The surface this minibinder covers is a strip of hydrophobic side chains, formed by two helices and the loop between them, with charged residues at both ends and a polar helix alongside. It belongs to a helix-hairpin-helix domain-containing protein from Lactobacillaceae. All structures and outcomes here are model predictions, and experiments could tell a different story.

Target sequence: EHPQRLAYVQSKEYQELMANNRIYEQASHDLITNKNRLHKAVQLTFPEIEHLLANSRGKNYWSIALRFPHPNIVLETKEADIIDFLKGLTGIGKKRANDITQSLIRLAKVACPAVKKNSAYVRGLKMAINNILSAEEECQSALQEMAKLAPKRDLEILTSIPGIGKNTALRIISEL

Starting binder, 64 residues: MSKEEAEEEERQDEIRILRRIIRKLKRRLARLENSGDNSPIAKKRKRFLRRFIKILEKELAKLQ

Here is the predicted structure of the unmutated complex.
């Protein structure tokens, strides 16, 4: 048997698995940091928007906040253009887009923003959202690469254990 | 192969795999502990390893 050749092959695949886990760790940290930055920026610009959707933790919320980061932007946008934008979002049809549009306009009319729509805080909000979207994509790409590299049987056994999901199992395998 | 025989073979395979994974995680933890690296990243990895070694040993005990 040639253990050095086997170790080299396993080391290369293992190095890629570990490298992707390191990317995931960094992207996950960036995601948390920028979600906190978004929440803080929203408080000065358009805090009411956090209550627009039942789920304020998903891509639809981030897309809407990126497009309408300040209530004056909502009020200056034609209602039809708001509806068209919302219809382009995942899982939002015409009726839902109309309902969200009316809610968004209502929230914008009662908003008392601490800053103007051209404030650096609005730019900071947009930057935080763009960073969230980028970090989330990197997390998913890293996990997908880890899933390609991980030994399938090890992954199956680990994920069968209560409390160990697929992402945790991939990270355990990356430390082998 | 009967249904019972297939289930026992699967259980033994799970035992073998869990023992291997636990052994490798313990080796990794020992290397980290002996490295003298007390950086925040190293501490986080040690905590991760200790936690999941414990969970896996508990699961292994259920299978035996």
């Amino acid at each position: 048997e040639h253990p050095q050749r086997l170790a080299y092959v396993q080391s290369k695949e293992y190095q890629e698995l570990m490298a992707n886990n390191r990317i995931y760790e960094q992207a996950s940290h960036d995601l948390i940091t920028n979600k906190n930055r978004l929440h803080k920026a929203v408080q000065l610009t358009f805090p009411e928007i956090e209550h627009l959707l039942a789920n304020s933790r998903g891509k639809n919320y981030w897309s809407i906040a990126l497009r309408f980061p300040h209530p004056n932007i909502v009020l200056e946008t034609k209602e039809a253009d708001i509806i068209d934008f919302l219809k382009g979002l995942t899982g939002i049809g015409k009726k839902r887009a109309n309902d969200i549009t009316q809610s968004l306009i209502r929230l914008a009319k009662v908003a008392c923003p601490a800053v103007k729509k051209n404030s650096a805080y609005v730019r900071g909000l947009k930057m935080a959202i763009n960073n969230i979207l980028s970090a989330e994509e990197e997390c998913q790409s890293a996990l997908q690469e880890m899933a390609k590299l991980a030994p399938k049987r090890d992954l199956e056994i680990l994920t069968s254990i209560p409390g160990i999901g697929k992402n945790t199992a991939l990270r355990i395998i990356s430390e082998l | 192969m009967s249904k019972e025989e297939a289930e026992e073979e699967e259980r033994q395979d799970e035992i073998r795999i869990l023992r291997r994974i636990i052994r490798k995680l313990k080796r990794r933890l020992a290397r980290l502990e002996n490295s003298g690296d007390n950086s925040p990243i190293a501490k986080k990895r040690k905590r991760f390893l200790r936690r999941f070694i414990k969970i896996l040993e508990k699961e292994l005990a259920k299978l035996q």

The binder lays two helices across this surface. The first runs past target residues R153, D154, I157, L158, L176 and E175. The second covers target I161, I164, T168, R171 and I172, and reaches R22 and E25 on the polar helix. Each trial mutates the working design, the best binder so far.

## Trial 1: I17L and F52Y

With I17L in the first helix and F52Y in the second, predicted affinity increases. Residue 17 stays against target I157 but trades R153 for D154. Y52 covers target I164, T168 and I172, as the phenylalanine did.

Elsewhere, binder R28 gains a hydrogen bond to the backbone of target E175, and binder I41 meets target Q26 and H29, although binder D13 loses its salt bridge to R153. Neither mutation can be credited alone, and both enter the working design.

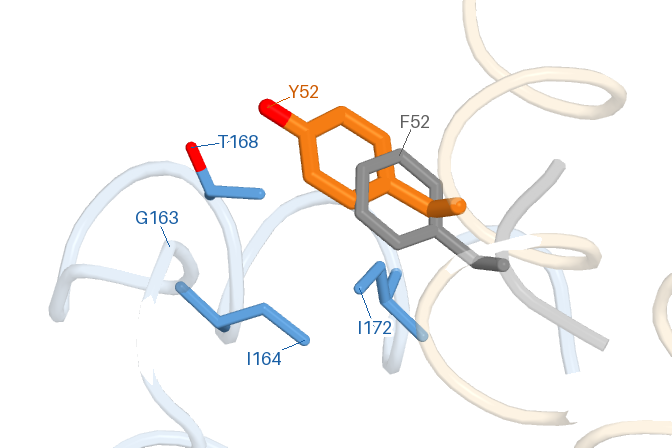
F52Y beside target I164, T168 and I172, with the old side chain in gray, the new one in orange and target residues in blue. Throughout, dashed lines are the polar contacts of just the one model drawn; some don't hold up in repeat predictions, and the text doesn't count them.

## Trial 2: K44Y and L56I

The pair K44Y and L56I, both in the second helix, ranks worse. K44 only grazes target H29 and I32, whereas the tyrosine lies against E25 and hydrogen bonds to R171. I56 sits more firmly on target I164 than the leucine does. However, binder I41 lets go of target E25 and Q26, so the new contacts may come at a neighbor's expense. Neither mutation is kept.

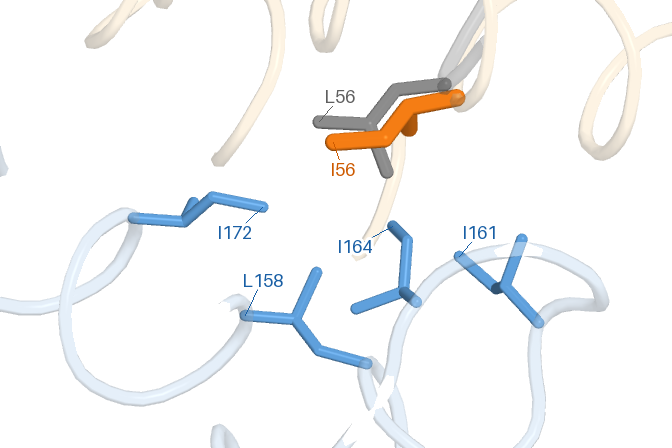
L56I among target L158, I161, I164 and I172.

## Trial 3: I21Y and I41N

I21Y and I41N leave predicted affinity about level. The tyrosine retains the isoleucine's contacts with target L158 and L176, adds I157 and hydrogen bonds to D154. The polar N41 only brushes target Q26 and H29, where I41 rests against both and against E25. A gain and a loss may cancel, or neither may matter much. The working design stays.

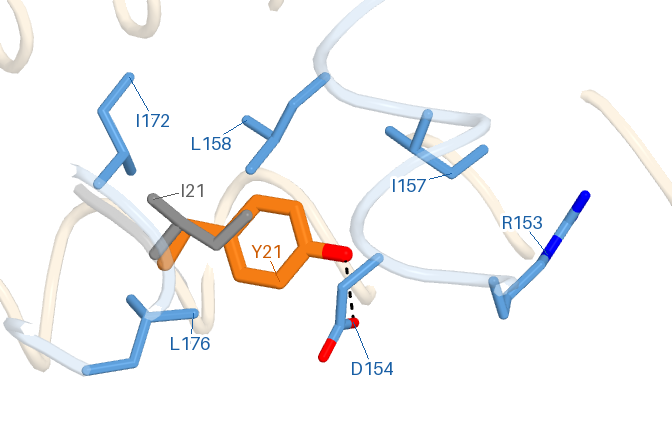
I21Y with target D154, I157, L158 and L176.

## Trial 4: L25E and I55R

L25E with I55R brings a large predicted loss, and the binder can no longer be placed reliably. In the working design, L25 sits on target I172 and L176, and I55 on target I164. Burying a charge against such hydrophobic residues is costly, which probably explains the result, though either mutation could be responsible. Both are dropped.

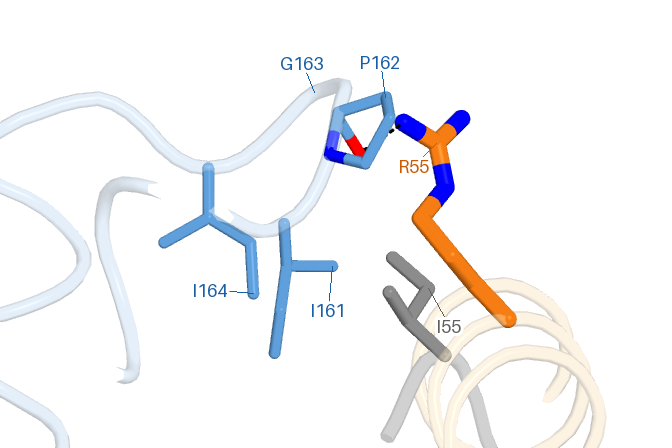
I55R beside the target loop from I161 to I164.

## Trial 5: I41K and Y52F

Combining I41K with the reversion Y52F is expected to reduce affinity sharply, and no dependable binding position emerges. Lysine replaces an isoleucine that lies against target E25, Q26 and H29, while position 52 loses only its hydroxyl. Since phenylalanine covers target I164, T168 and I172 in the starting design, the lysine is a plausible suspect, but its effect is not isolated. I41 and Y52 remain.

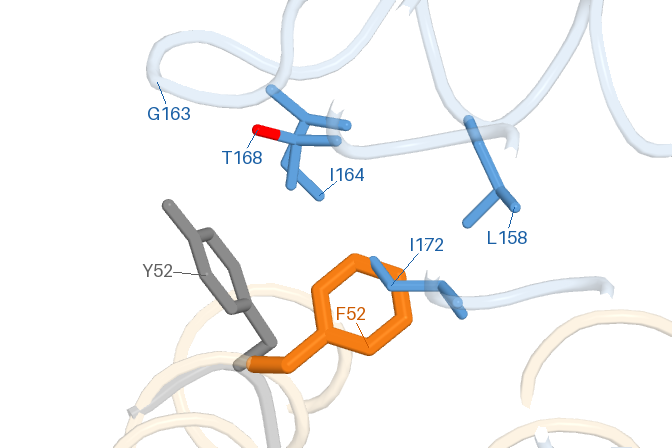
Y52F, overlaid on the earlier design's pose, near target I164, T168 and I172.

## Trial 6: K44R and E59K

K44R and E59K, at opposite ends of the second helix, give a predicted gain. Where K44 skims target H29 and I32, arginine forms a hydrogen bond to H29, and nearby binder P40 now meets that histidine too. K59 leans on target I161 just as the glutamate did.

Binder I41 loses target E25, and binder L49 loses E175. The closer hold on H29 is a reasonable explanation for the gain, although the charge reversal at 59 may contribute. Both mutations join the working design.

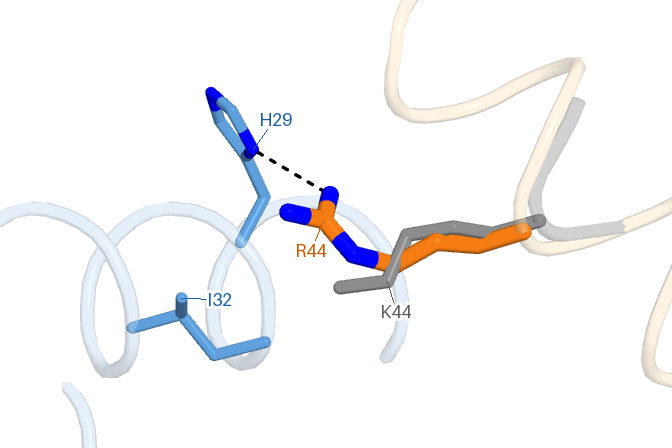
K44R next to target H29 and I32.

## Trial 7: M1P and K59F

The variant carrying M1P and K59F ranks far worse and has no trustworthy placement. M1, at the binder's tip, has no lasting contact with the target, and K59 rests on target I161, a seemingly suitable partner for phenylalanine. The contacts do not explain this result, and the pair is discarded.

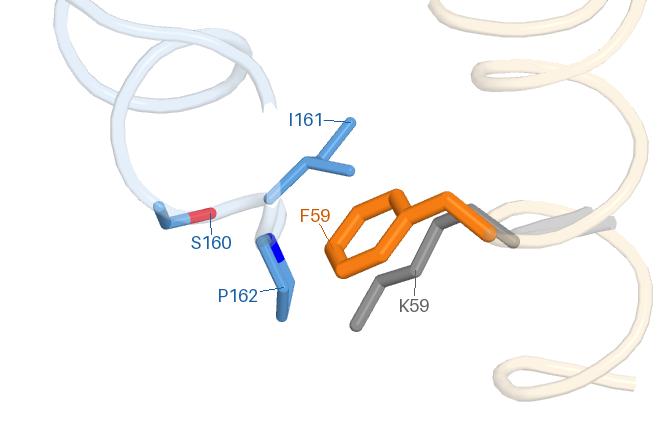
K59F, overlaid on the earlier design's pose, beside target S160, I161 and P162.

## Trial 8: E14Y and R28G

Under E14Y and R28G, the modelled interface deteriorates badly. Residue 14 touches target I157 either way, though binder L17 loses D154. The bigger change is at 28, where arginine holds target E175 through a salt bridge, a backbone hydrogen bond and close packing. Glycine offers none of these and also tends to destabilize helices, making it the likelier cause. Neither mutation is retained.

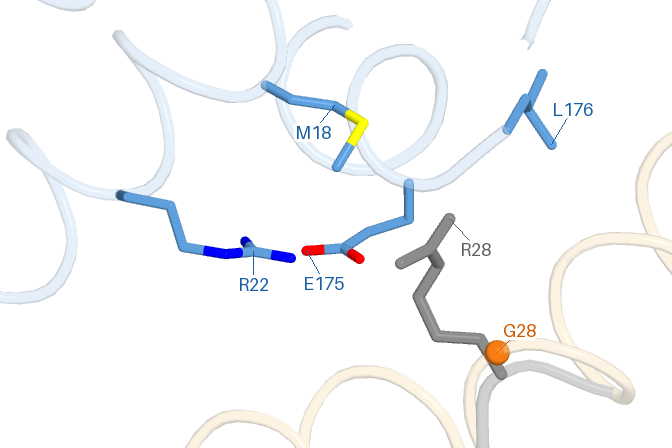
R28G with target M18, R22, E175 and L176.

## Trial 9: R31E and K59F

R31E and K59F make little difference to predicted affinity, so the working design stands. Position 31 stays off the interface with either charge. F59 keeps the contact with target I161 and extends to P162. Phenylalanine can therefore fit here, and seems insufficient by itself to explain trial 7.

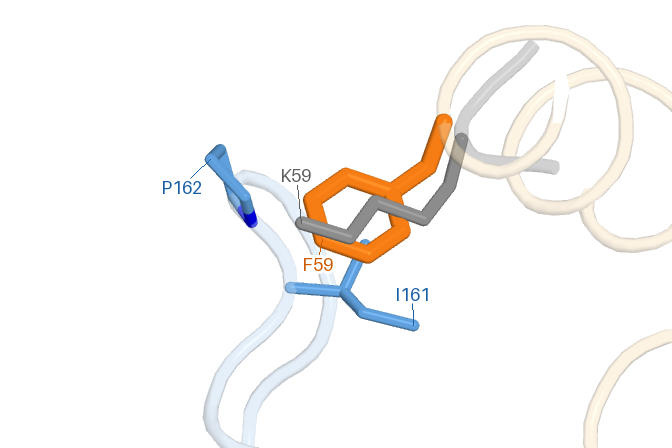
K59F against target I161 and P162.

## Trial 10: L17Y and R45E

Predicted affinity decreases steeply with L17Y and R45E, and both are set aside. Y17 keeps target D154 and I157, adds a hydrogen bond to D154 and reaches L158, which binder I21 gives up.

At 45, arginine's salt bridge to target E25 disappears, and the glutamate sits near the similarly negative E175. Binder R28 also loses its hydrogen bond to that residue's backbone. Charge repulsion is a likely contributor, though crowding by the tyrosine cannot be excluded.

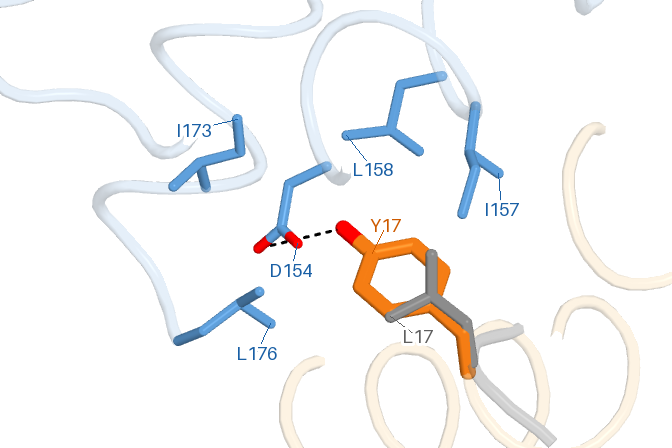
L17Y near target D154, I157 and L158.

## Trial 11: M1P and I21A

M1P with I21A ranks about the same and is not adopted. Proline, like methionine, makes no stable contact. The small A21 loses target L158 but still touches L176, while binder L25 shifts from L176 to E175. Despite facing the hydrophobic strip, position 21 appears not to need its bulk.

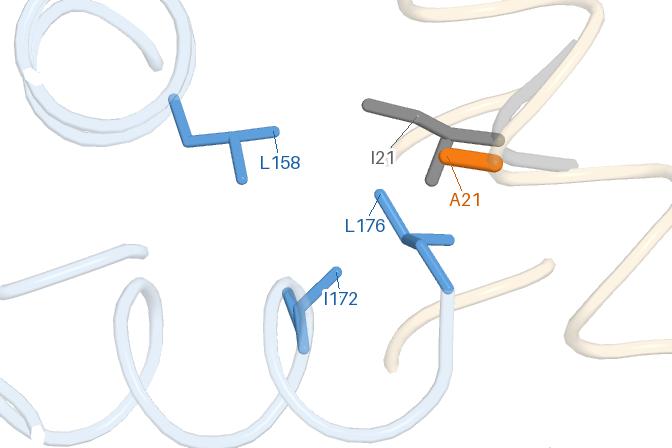
I21A facing target L158, I172 and L176.

## Trial 12: I21A and K59F

Pairing I21A with K59F yields no clear predicted change. Alanine again keeps only target L176, and phenylalanine again adds P162 to I161. The extra contact might offset the smaller side chain, but the simpler reading is that both positions are tolerant. The working design keeps I21 and K59.

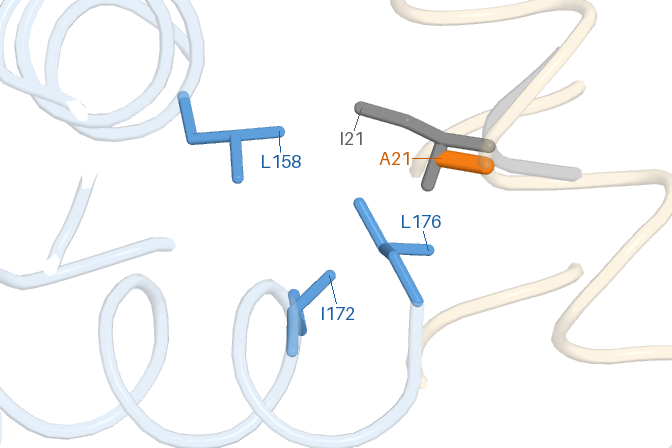
I21A with target L158, I172 and L176 around it.

## Trial 13: M1P and E14Y

With M1P and E14Y, predicted affinity holds steady, and neither is carried forward. Residue 1 remains away from the interface, Y14 takes over the glutamate's contact with target I157, and binder L17 loses D154. The same changes around position 14 occur in trial 8, which strengthens the case that R28G drives that loss.

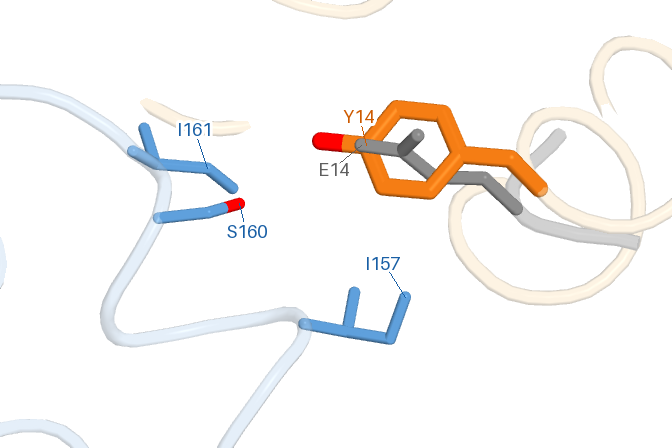
E14Y beside target I157, S160 and I161.

## Trial 14: R28E and R44Y

R28E and R44Y produce a large predicted loss. Glutamate at 28 cannot pair with the acidic target E175 and hardly reaches it. Y44 exchanges the hydrogen bond to target H29 for one to R171. Binder R45 picks up a salt bridge with E175, apparently too little compensation. Both mutations remove polar contacts, so both may contribute, and the two arginines stay.

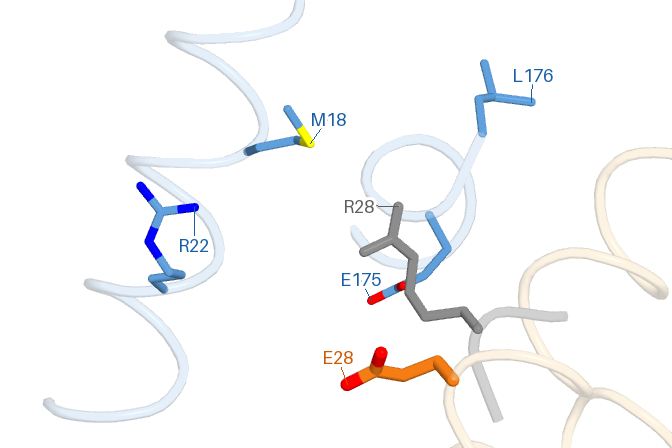
R28E near target M18, R22, E175 and L176.

## Trial 15: E14Q and K24L

E14Q together with K24L is expected to reduce affinity. Residue 14 still lies on target I157 and residue 24 on L176, while binder R45 and L49 gain contact with E175. These contacts offer no clear reason for the decline. Each mutation removes a charge from the first helix, so longer-range electrostatics may be involved. Neither is kept.

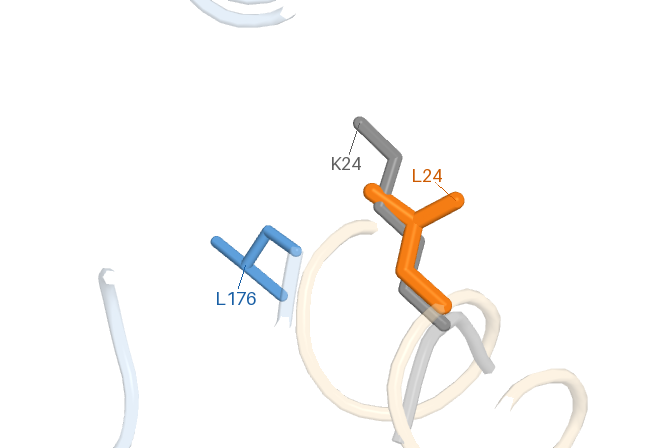
K24L next to target L176.

## Trial 16: I41N and F48V

The design with I41N and F48V ranks far worse, and its position on the target becomes uncertain. In the working design, I41 meets target Q26 and H29, and the ring of F48 spans T168, R171 and I172. Because I41N is tolerated in trial 3, suspicion falls mainly on valine, which is probably too short to cover that patch. The pair is rejected.

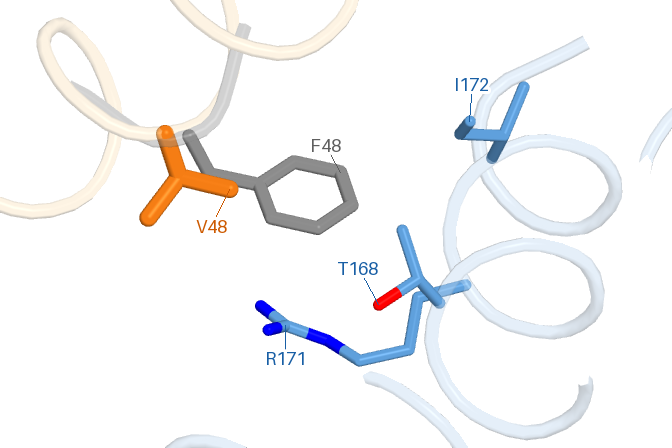
F48V, overlaid on the earlier design's pose, with target T168, R171 and I172.

## Trial 17: R45D and F48Y

After R45D and F48Y, the modelled interface deteriorates and the binder shifts. D45 loses the arginine's contacts with target R22 and E25 and merely grazes H29. Y48 holds none of the phenylalanine's contacts. Binder K24 and L25 leave target L176, while binder D13 and L17 meet target R5. Either the reversed charge or the added hydroxyl could unsettle the original arrangement, and neither goes forward.

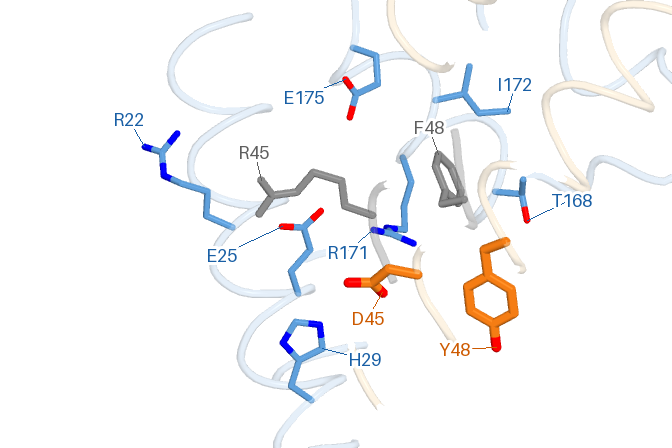
R45D and F48Y with target R22, E25, H29, T168, R171, I172 and E175.

## Trial 18: E14Y and L56M

E14Y and L56M are predicted to be roughly neutral. Y14 stays on target I157 and this time hydrogen bonds to its backbone and to S160, while binder L17 again loses D154. M56, like leucine, only skims the hydrophobic strip. Hydrogen bonds at an interface's edge compete with water, which may be why these bring no evident benefit. The working design is unchanged.

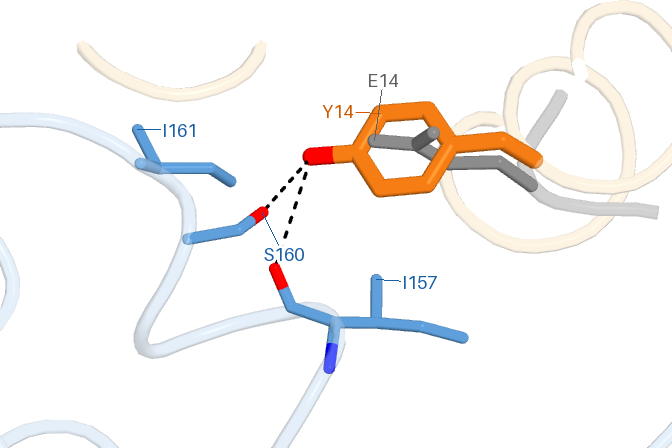
E14Y alongside target I157, S160 and I161.

## Trial 19: L25V and R28Y

Predicted affinity decreases greatly with L25V and R28Y, leaving no reliable model of the complex. Valine is shorter than the leucine that reaches target I172 and L176, and less suited to a helix. Tyrosine cannot reproduce the arginine's salt bridge to target E175. Either change could account for the loss, and both are dropped.

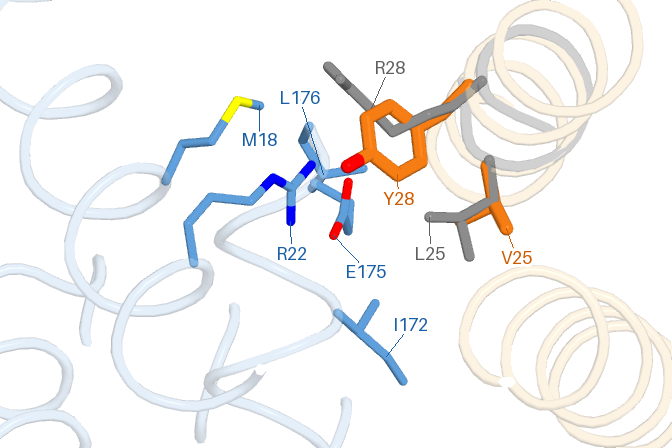
R28Y and L25V, overlaid on the earlier design's pose, near target R22, I172, E175 and L176.

## What this target wants

The best design overall comes from trial 6 and carries I17L, K44R, F52Y and E59K. It ranks better than the start, and its interface is predicted with confidence.

Final sequence: MSKEEAEEEERQDEIRLLRRIIRKLKRRLARLENSGDNSPIAKRRKRFLRRYIKILEKKLAKLQ

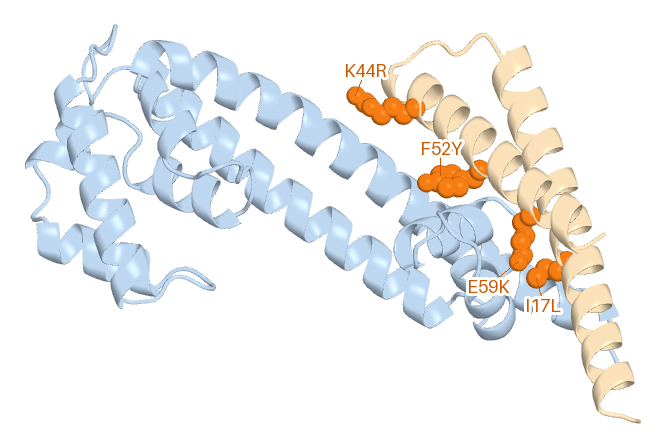
The final complex, with the target in pale blue, the binder in pale orange and side chains that differ from the start as orange spheres.

The predictions favor a hydrophobic center on the binder: leucine at 25 against target I172 and L176, phenylalanine at 48 across T168, R171 and I172, and tyrosine at 52 with isoleucine at 55 over I164. Beside it they favor arginines, at 28 for target E175, at 45 for E25 and at 44 for H29. Because mutations come in pairs, these assignments are inferences, best supported for R28 and F48.

Binder positions 21 and 59 can accept quite different side chains, and 14 can take tyrosine, but extra contacts there bring no clear predicted gain. The predictions argue against putting charges on the hydrophobic strip, shortening the side chains at 25 or 48, replacing R28, or making position 45 acidic near target E25 and E175.